Designing a nanobody against ribosomal protein S15

The target is 30S ribosomal protein S15 from Acidobacteriota, possibly just one domain of it. The site is a charged stretch of helix, with some nonpolar side chains, and the loop that follows it.

Target sequence: MAIKRDSLSRKLQSKADKMTEIEEQIEKLDDDVRRLKIEFDIYFNGGTKAPPHQSRASLEARIKRLNGNRDLSYARRYRLNSLISKYTAYRELWRRRLKAQGDDFI

Starting nanobody: QVQLQESGGGLVEAGGSLRLSCLGSGLISGFYYMGWFRQAPGKEREFVASIIGRDGRINYADSVKGRFTISRDNAKNTVYLQMSSLKPEDTAVYYCAGVYDDSEWVWGQGTQVTVSS

On the target, the helix contributes R34, R35, I38, E39, I42 and N45, and the loop contributes G46, G47, T48 and K49. Numbering runs sequentially along each chain, without an antibody scheme. All structures and binding effects here are computed, with nothing measured. Each step makes several swaps in the nanobody and is compared with the working design, the best one so far.

Step 1. The swaps are D101->E and S103->T in CDR3. D101 forms salt bridges with target R34 and R35, and S103 hydrogen-bonds to target D41. Conservative as it looks, the pair is predicted to impair binding. The variant has no reliable placement on the target, so neither swap can be singled out. The starting nanobody remains the working design.

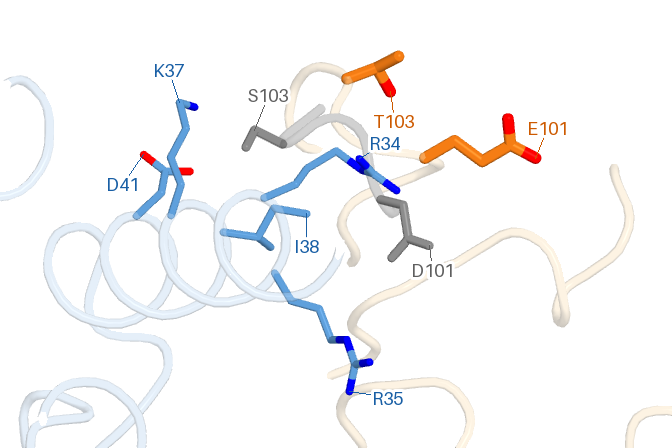
D101->E and S103->T beside target R34, R35 and D41, with old side chains in gray, new ones in orange and target residues in blue. Only one of the repeated predictions is pictured each time, with dashes for its possible hydrogen bonds; the discussion ignores those that don't recur across predictions.

Step 2. G30->S changes a CDR1 residue with no steady target contact, and D102->L a CDR3 residue that only grazes target I38. These swaps are predicted to impair binding and are dropped. The complex becomes uncertain, which the sparse original contacts do not explain.

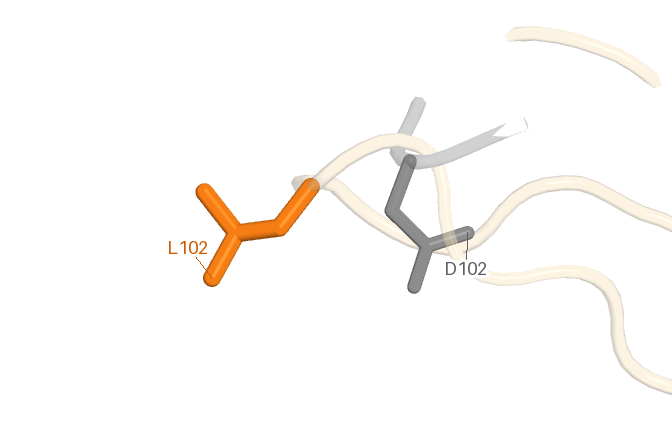
D102->L, with no target residue near enough to be drawn.

Step 3. Here come Y32->D and Y33->D in CDR1, with I52->S in CDR2. Y32 lies against target R35 and E39, hydrogen-bonding to the latter. Y33 covers target I42 and G47 and bonds to the G47 backbone, while I52 touches target E39 and I42. The combination is predicted to impair binding severely, and no convincing pose emerges. Small polar residues probably leave I42 uncovered, and the new acids may repel E39.

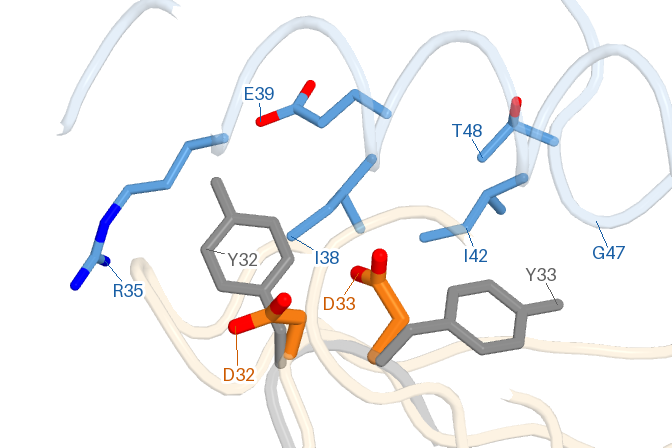
Y32->D and Y33->D overlaid on the working design's pose, near target R35, E39, I42 and G47.

Step 4. Y33->S and I52->D again change two neighbors of target I42. They come with S50->P, at a CDR2 serine bonded to the target G47 backbone, and S103->R, at the partner of target D41. Binding is predicted to be greatly impaired, with no dependable arrangement of the chains. Lost nonpolar cover is again plausible, though proline could also distort the strand. The working design stays.

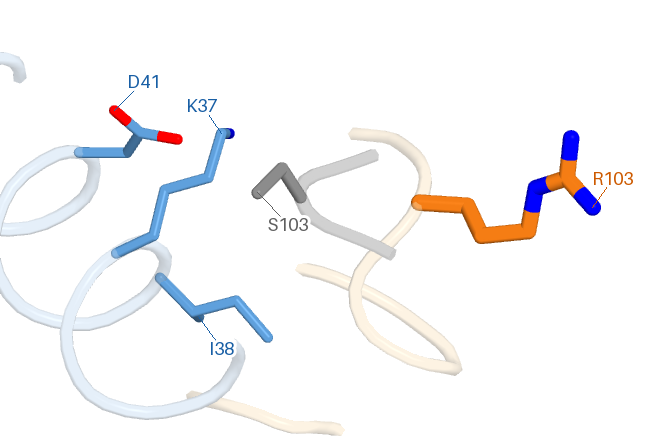
S103->R overlaid on the working design's pose, near target K37, I38 and D41.

Step 5. F31->L alters a CDR1 residue without steady contacts, and S50->Y replaces the serine bonded to target G47. Together they are predicted to improve binding, and this becomes the working design. Y50 rests on target G47 and T48 and hydrogen-bonds to the K49 backbone. Nanobody F47 gains contact with target T48 and K49, and the nanobody Y60 backbone bonds to K49, although D101 loses its salt bridge to target R34. Since L31 makes no steady contact, the likelier source of the gain is tyrosine reaching further along the target loop.

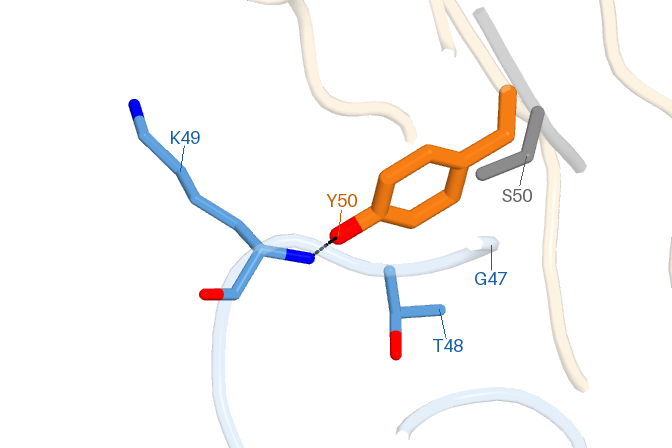
S50->Y beside target G47, T48 and K49.

Step 6. M34->T affects a CDR1 residue with no lasting target contact, and D102->A the one brushing target I38. Predicted binding is essentially unchanged, so neither is kept. T34 stays out of the interface and A102 still skims I38, suggesting that the acid at 102 contributes little.

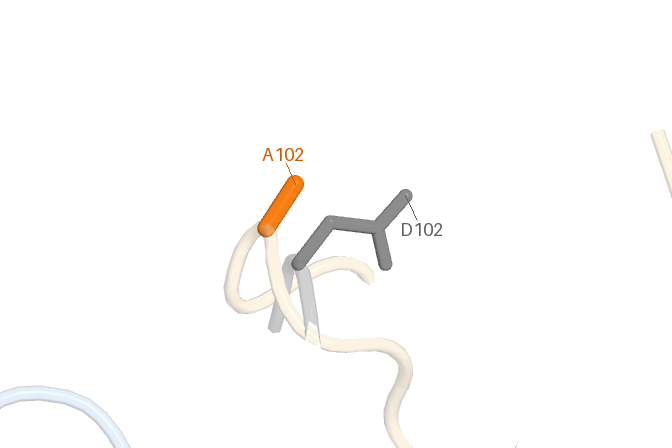
D102->A, with no target residue within drawing range.

Step 7. Two rings change, with Y32->H and Y50->W. Y32 currently lies on target I38 and E39, bonding to E39, and Y50 holds the target loop. This pair is predicted to impair binding sharply and gives no trustworthy pose. Both replacements are aromatic, but neither has the tyrosine hydroxyl, so hydrogen-bond geometry may matter as much as having a ring.

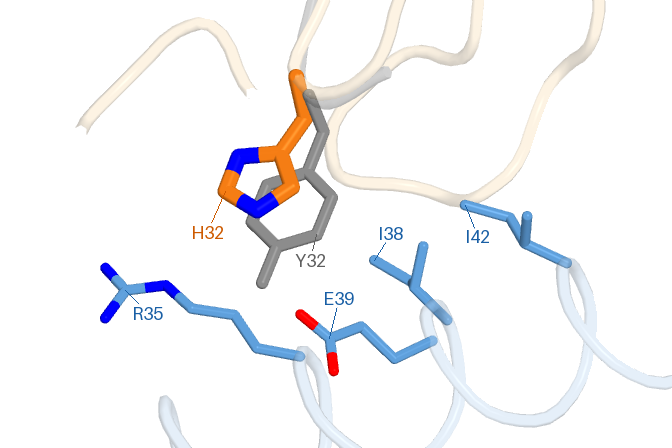
Y32->H overlaid on the working design's pose, near target R35, I38, E39 and I42.

Step 8. Y50->W returns, at the contact with target G47, T48 and K49, now with I52->M, whose isoleucine touches target E39. Again the swaps are predicted to impair binding heavily, and the docking is unresolved. Tryptophan is common to both losses and may be too bulky for the loop, but it is never tested alone.

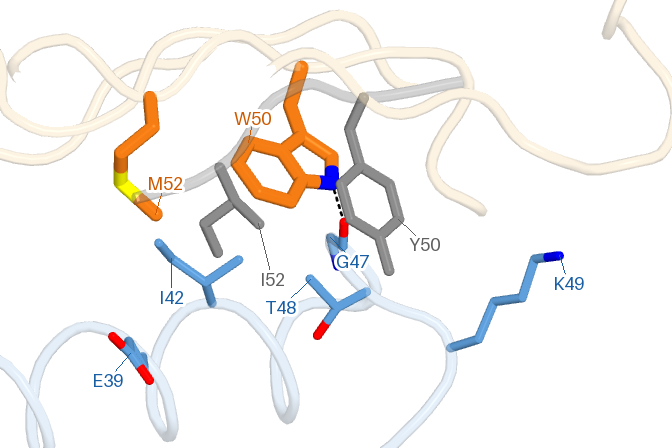
Y50->W and I52->M near target E39, I42, G47, T48 and K49.

Step 9. Y32->M and Y33->H replace both CDR1 tyrosines, which hydrogen-bond to target E39 and the G47 backbone and between them cover target I38, I42 and T48. The change is predicted to impair binding by a wide margin, leaving no credible complex. Methionine cannot supply the bond to E39, and the shorter histidine may not reach G47.

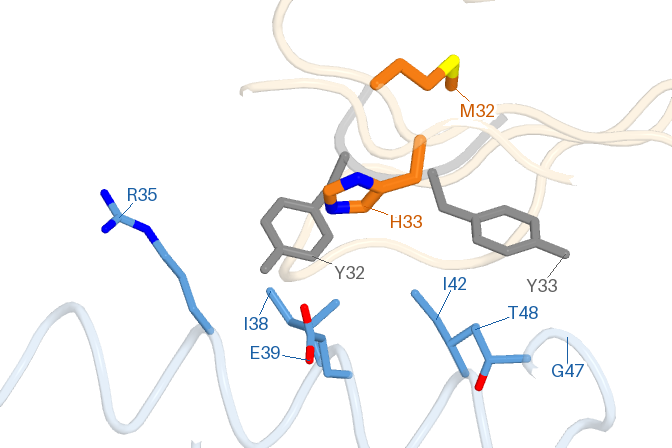
Y32->M and Y33->H overlaid on the working design's pose, near target I38, E39, I42 and G47.

Step 10. Y32->K and R57->K change two partners of target E39, the hydrogen-bonding tyrosine and a salt-bridging CDR2 arginine. They are predicted to impair binding strongly, and the nanobody cannot be placed with confidence. Positive charge near E39 seems insufficient without the tyrosine ring or arginine's broad bonding group. The step 5 design still stands.

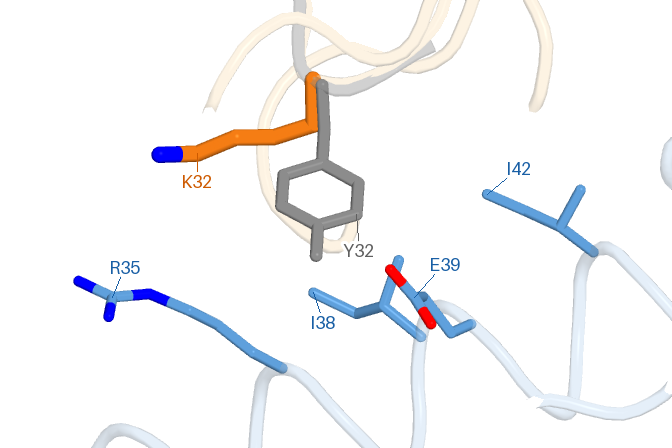
Y32->K overlaid on the working design's pose, near target R35, I38, E39 and I42.

Step 11. Y50->S restores serine against the target loop, and R54->N replaces a CDR2 arginine pressed against the like-charged target R35. The pair is predicted to impair binding and is discarded. S50 only brushes target G47 and T48, N54 has no steady contact, and nanobody Y60 loses its bond to target K49. D101 regains its salt bridge to target R34. This mirrors step 5 and supports a role for Y50, whose loss probably outweighs any relief from charge repulsion.

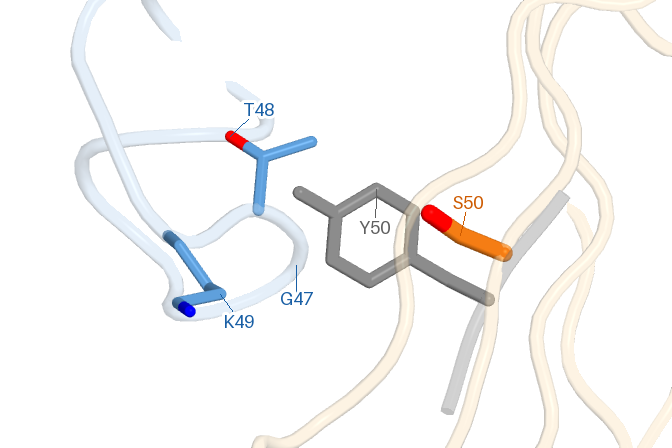
Y50->S beside target G47, T48 and K49.

Step 12. The swaps are R54->P, D101->E and D102->A. R54 crowds target R35, D101 has a backbone hydrogen bond to target R34, and D102 grazes target I38. The trio is predicted to improve binding and becomes the working design. E101 forms salt bridges with both R34 and R35 and leans on I38, P54 scarcely meets R35, and A102 has no steady contact. A longer acid and one less nearby positive charge plausibly suit the arginine pair. D101->E was also part of the loss in step 1, so its value may depend on the accompanying swaps.

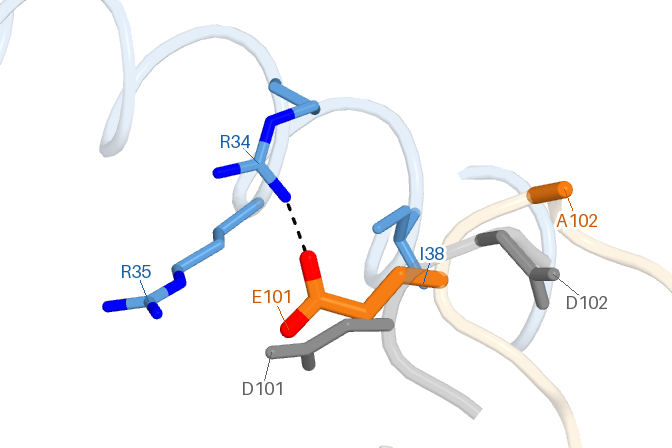
D101->E and D102->A beside target R34, R35 and I38.

Step 13. Y32->I and R57->Y revisit the partners of target E39, with Y32 now also lying across target R35 and I38. Binding is predicted to be badly impaired, and no firm pose appears. Isoleucine cannot hydrogen-bond through its side chain and tyrosine is uncharged, so E39 probably loses both its original interactions.

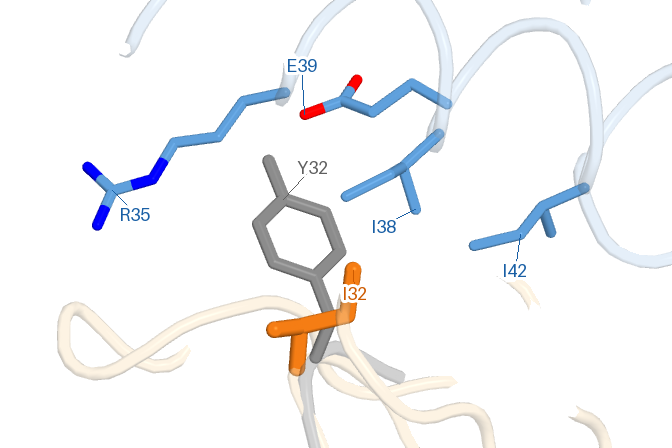
Y32->I overlaid on the working design's pose, near target R35, I38, E39 and I42.

Step 14. Y32->N is paired with S103->D, changing the hydrogen-bond partners of target E39 and D41. These swaps are predicted to impair binding drastically, and the geometry of the complex is left in doubt. Asparagine may be too short to stand in for tyrosine, and aspartate could repel D41.

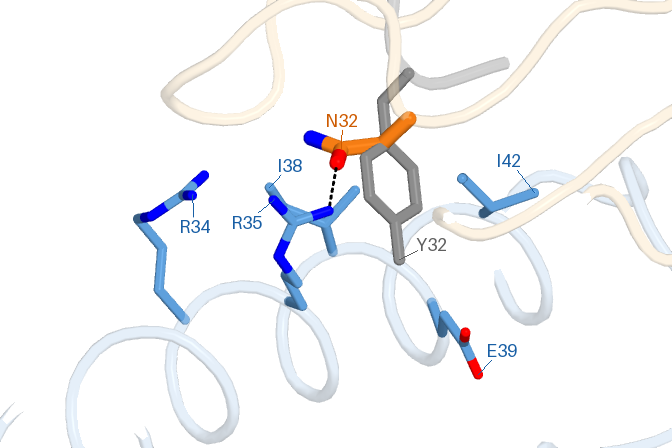
Y32->N near target R34, R35, I38, E39 and I42.

Step 15. Y32->I, at the contact with target R35, I38 and E39, joins V99->L, Y100->E and W105->N in CDR3. V99 touches target I42, Y100 skims I38, and W105 covers target I42 and N45. The set is predicted to impair binding markedly, with no settled pose. Losing two interface rings is a likely cause, though the swaps cannot be separated. The step 12 design remains in place.

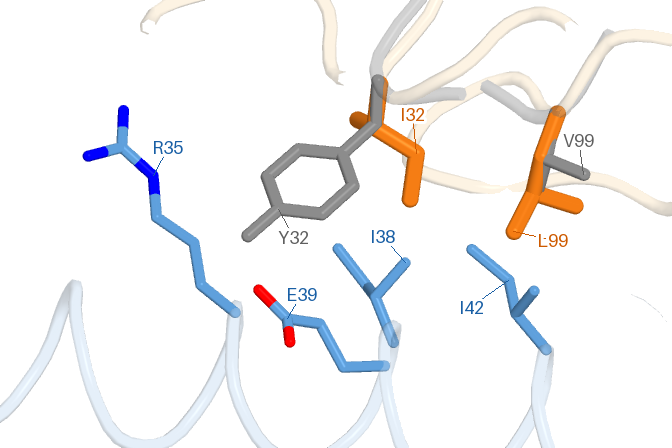
Y32->I and V99->L overlaid on the working design's pose, near target R35, I38, E39 and I42.

Step 16. I58->L in CDR2 comes with Y100->D, S103->G and E104->R in CDR3. I58 and E104 lack steady contacts, Y100 grazes target I38, and S103 bonds to target D41. The combination is predicted to improve binding and is kept. D100 and G103 only brush I38, while L58 and R104 make no steady contact. Nanobody E101 gains a backbone hydrogen bond to target R34 but no longer leans on I38. These contacts do not clearly explain the gain, though CDR3 may settle more favorably. The bond to D41 appears dispensable here.

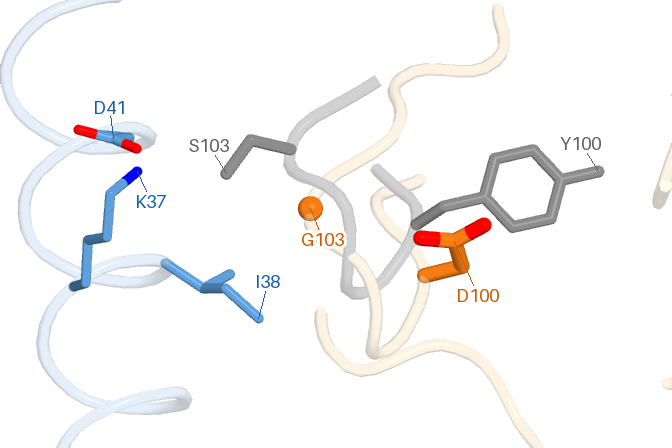
S103->G and Y100->D near target K37, I38 and D41.

The step 16 design is the best overall, combining the swaps from steps 5, 12 and 16. Its interface is modelled with confidence, and it is predicted to bind far better than the starting nanobody.

Final nanobody: QVQLQESGGGLVEAGGSLRLSCLGSGLISGLYYMGWFRQAPGKEREFVAYIIGPDGRLNYADSVKGRFTISRDNAKNTVYLQMSSLKPEDTAVYYCAGVDEAGRWVWGQGTQVTVSS

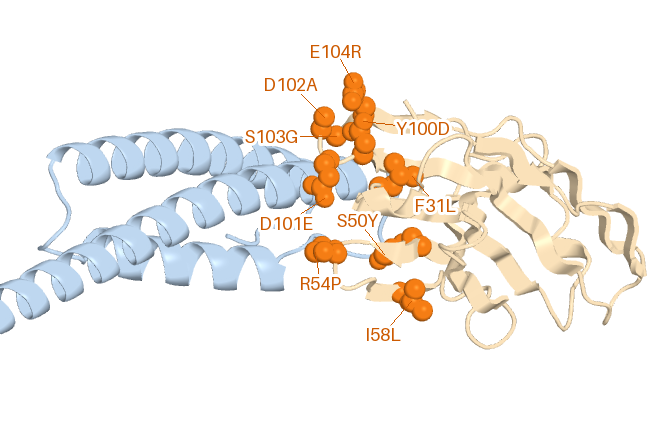
The whole final complex, with the target in pale blue, the nanobody in pale orange and side chains that differ from the start as orange spheres.

Along the target helix, the predictions favor an acid at nanobody position 101, here glutamate, facing target R34 and R35. Target E39 is best served by a hydrogen bond from Y32, a salt bridge from R57 and nonpolar contact from I52. Target I42 takes nonpolar cover from Y33, V99 and W105. At the target loop, the favored arrangement is aromatic: nanobody Y33, F37, F47 and Y50 gather around G47, with the two tyrosines bonding to the target backbone, while nanobody D62 pairs with target K49.

The predictions argue against replacing Y32 or Y33, putting serine or tryptophan at 50, and stripping the cover from target I42. A positive residue at 54, next to target R35, may also be best avoided. All of this is inferred from grouped swaps, and the more promising room for change lies at the edge of the interface, at nanobody positions such as 54, 100 and 102 to 104.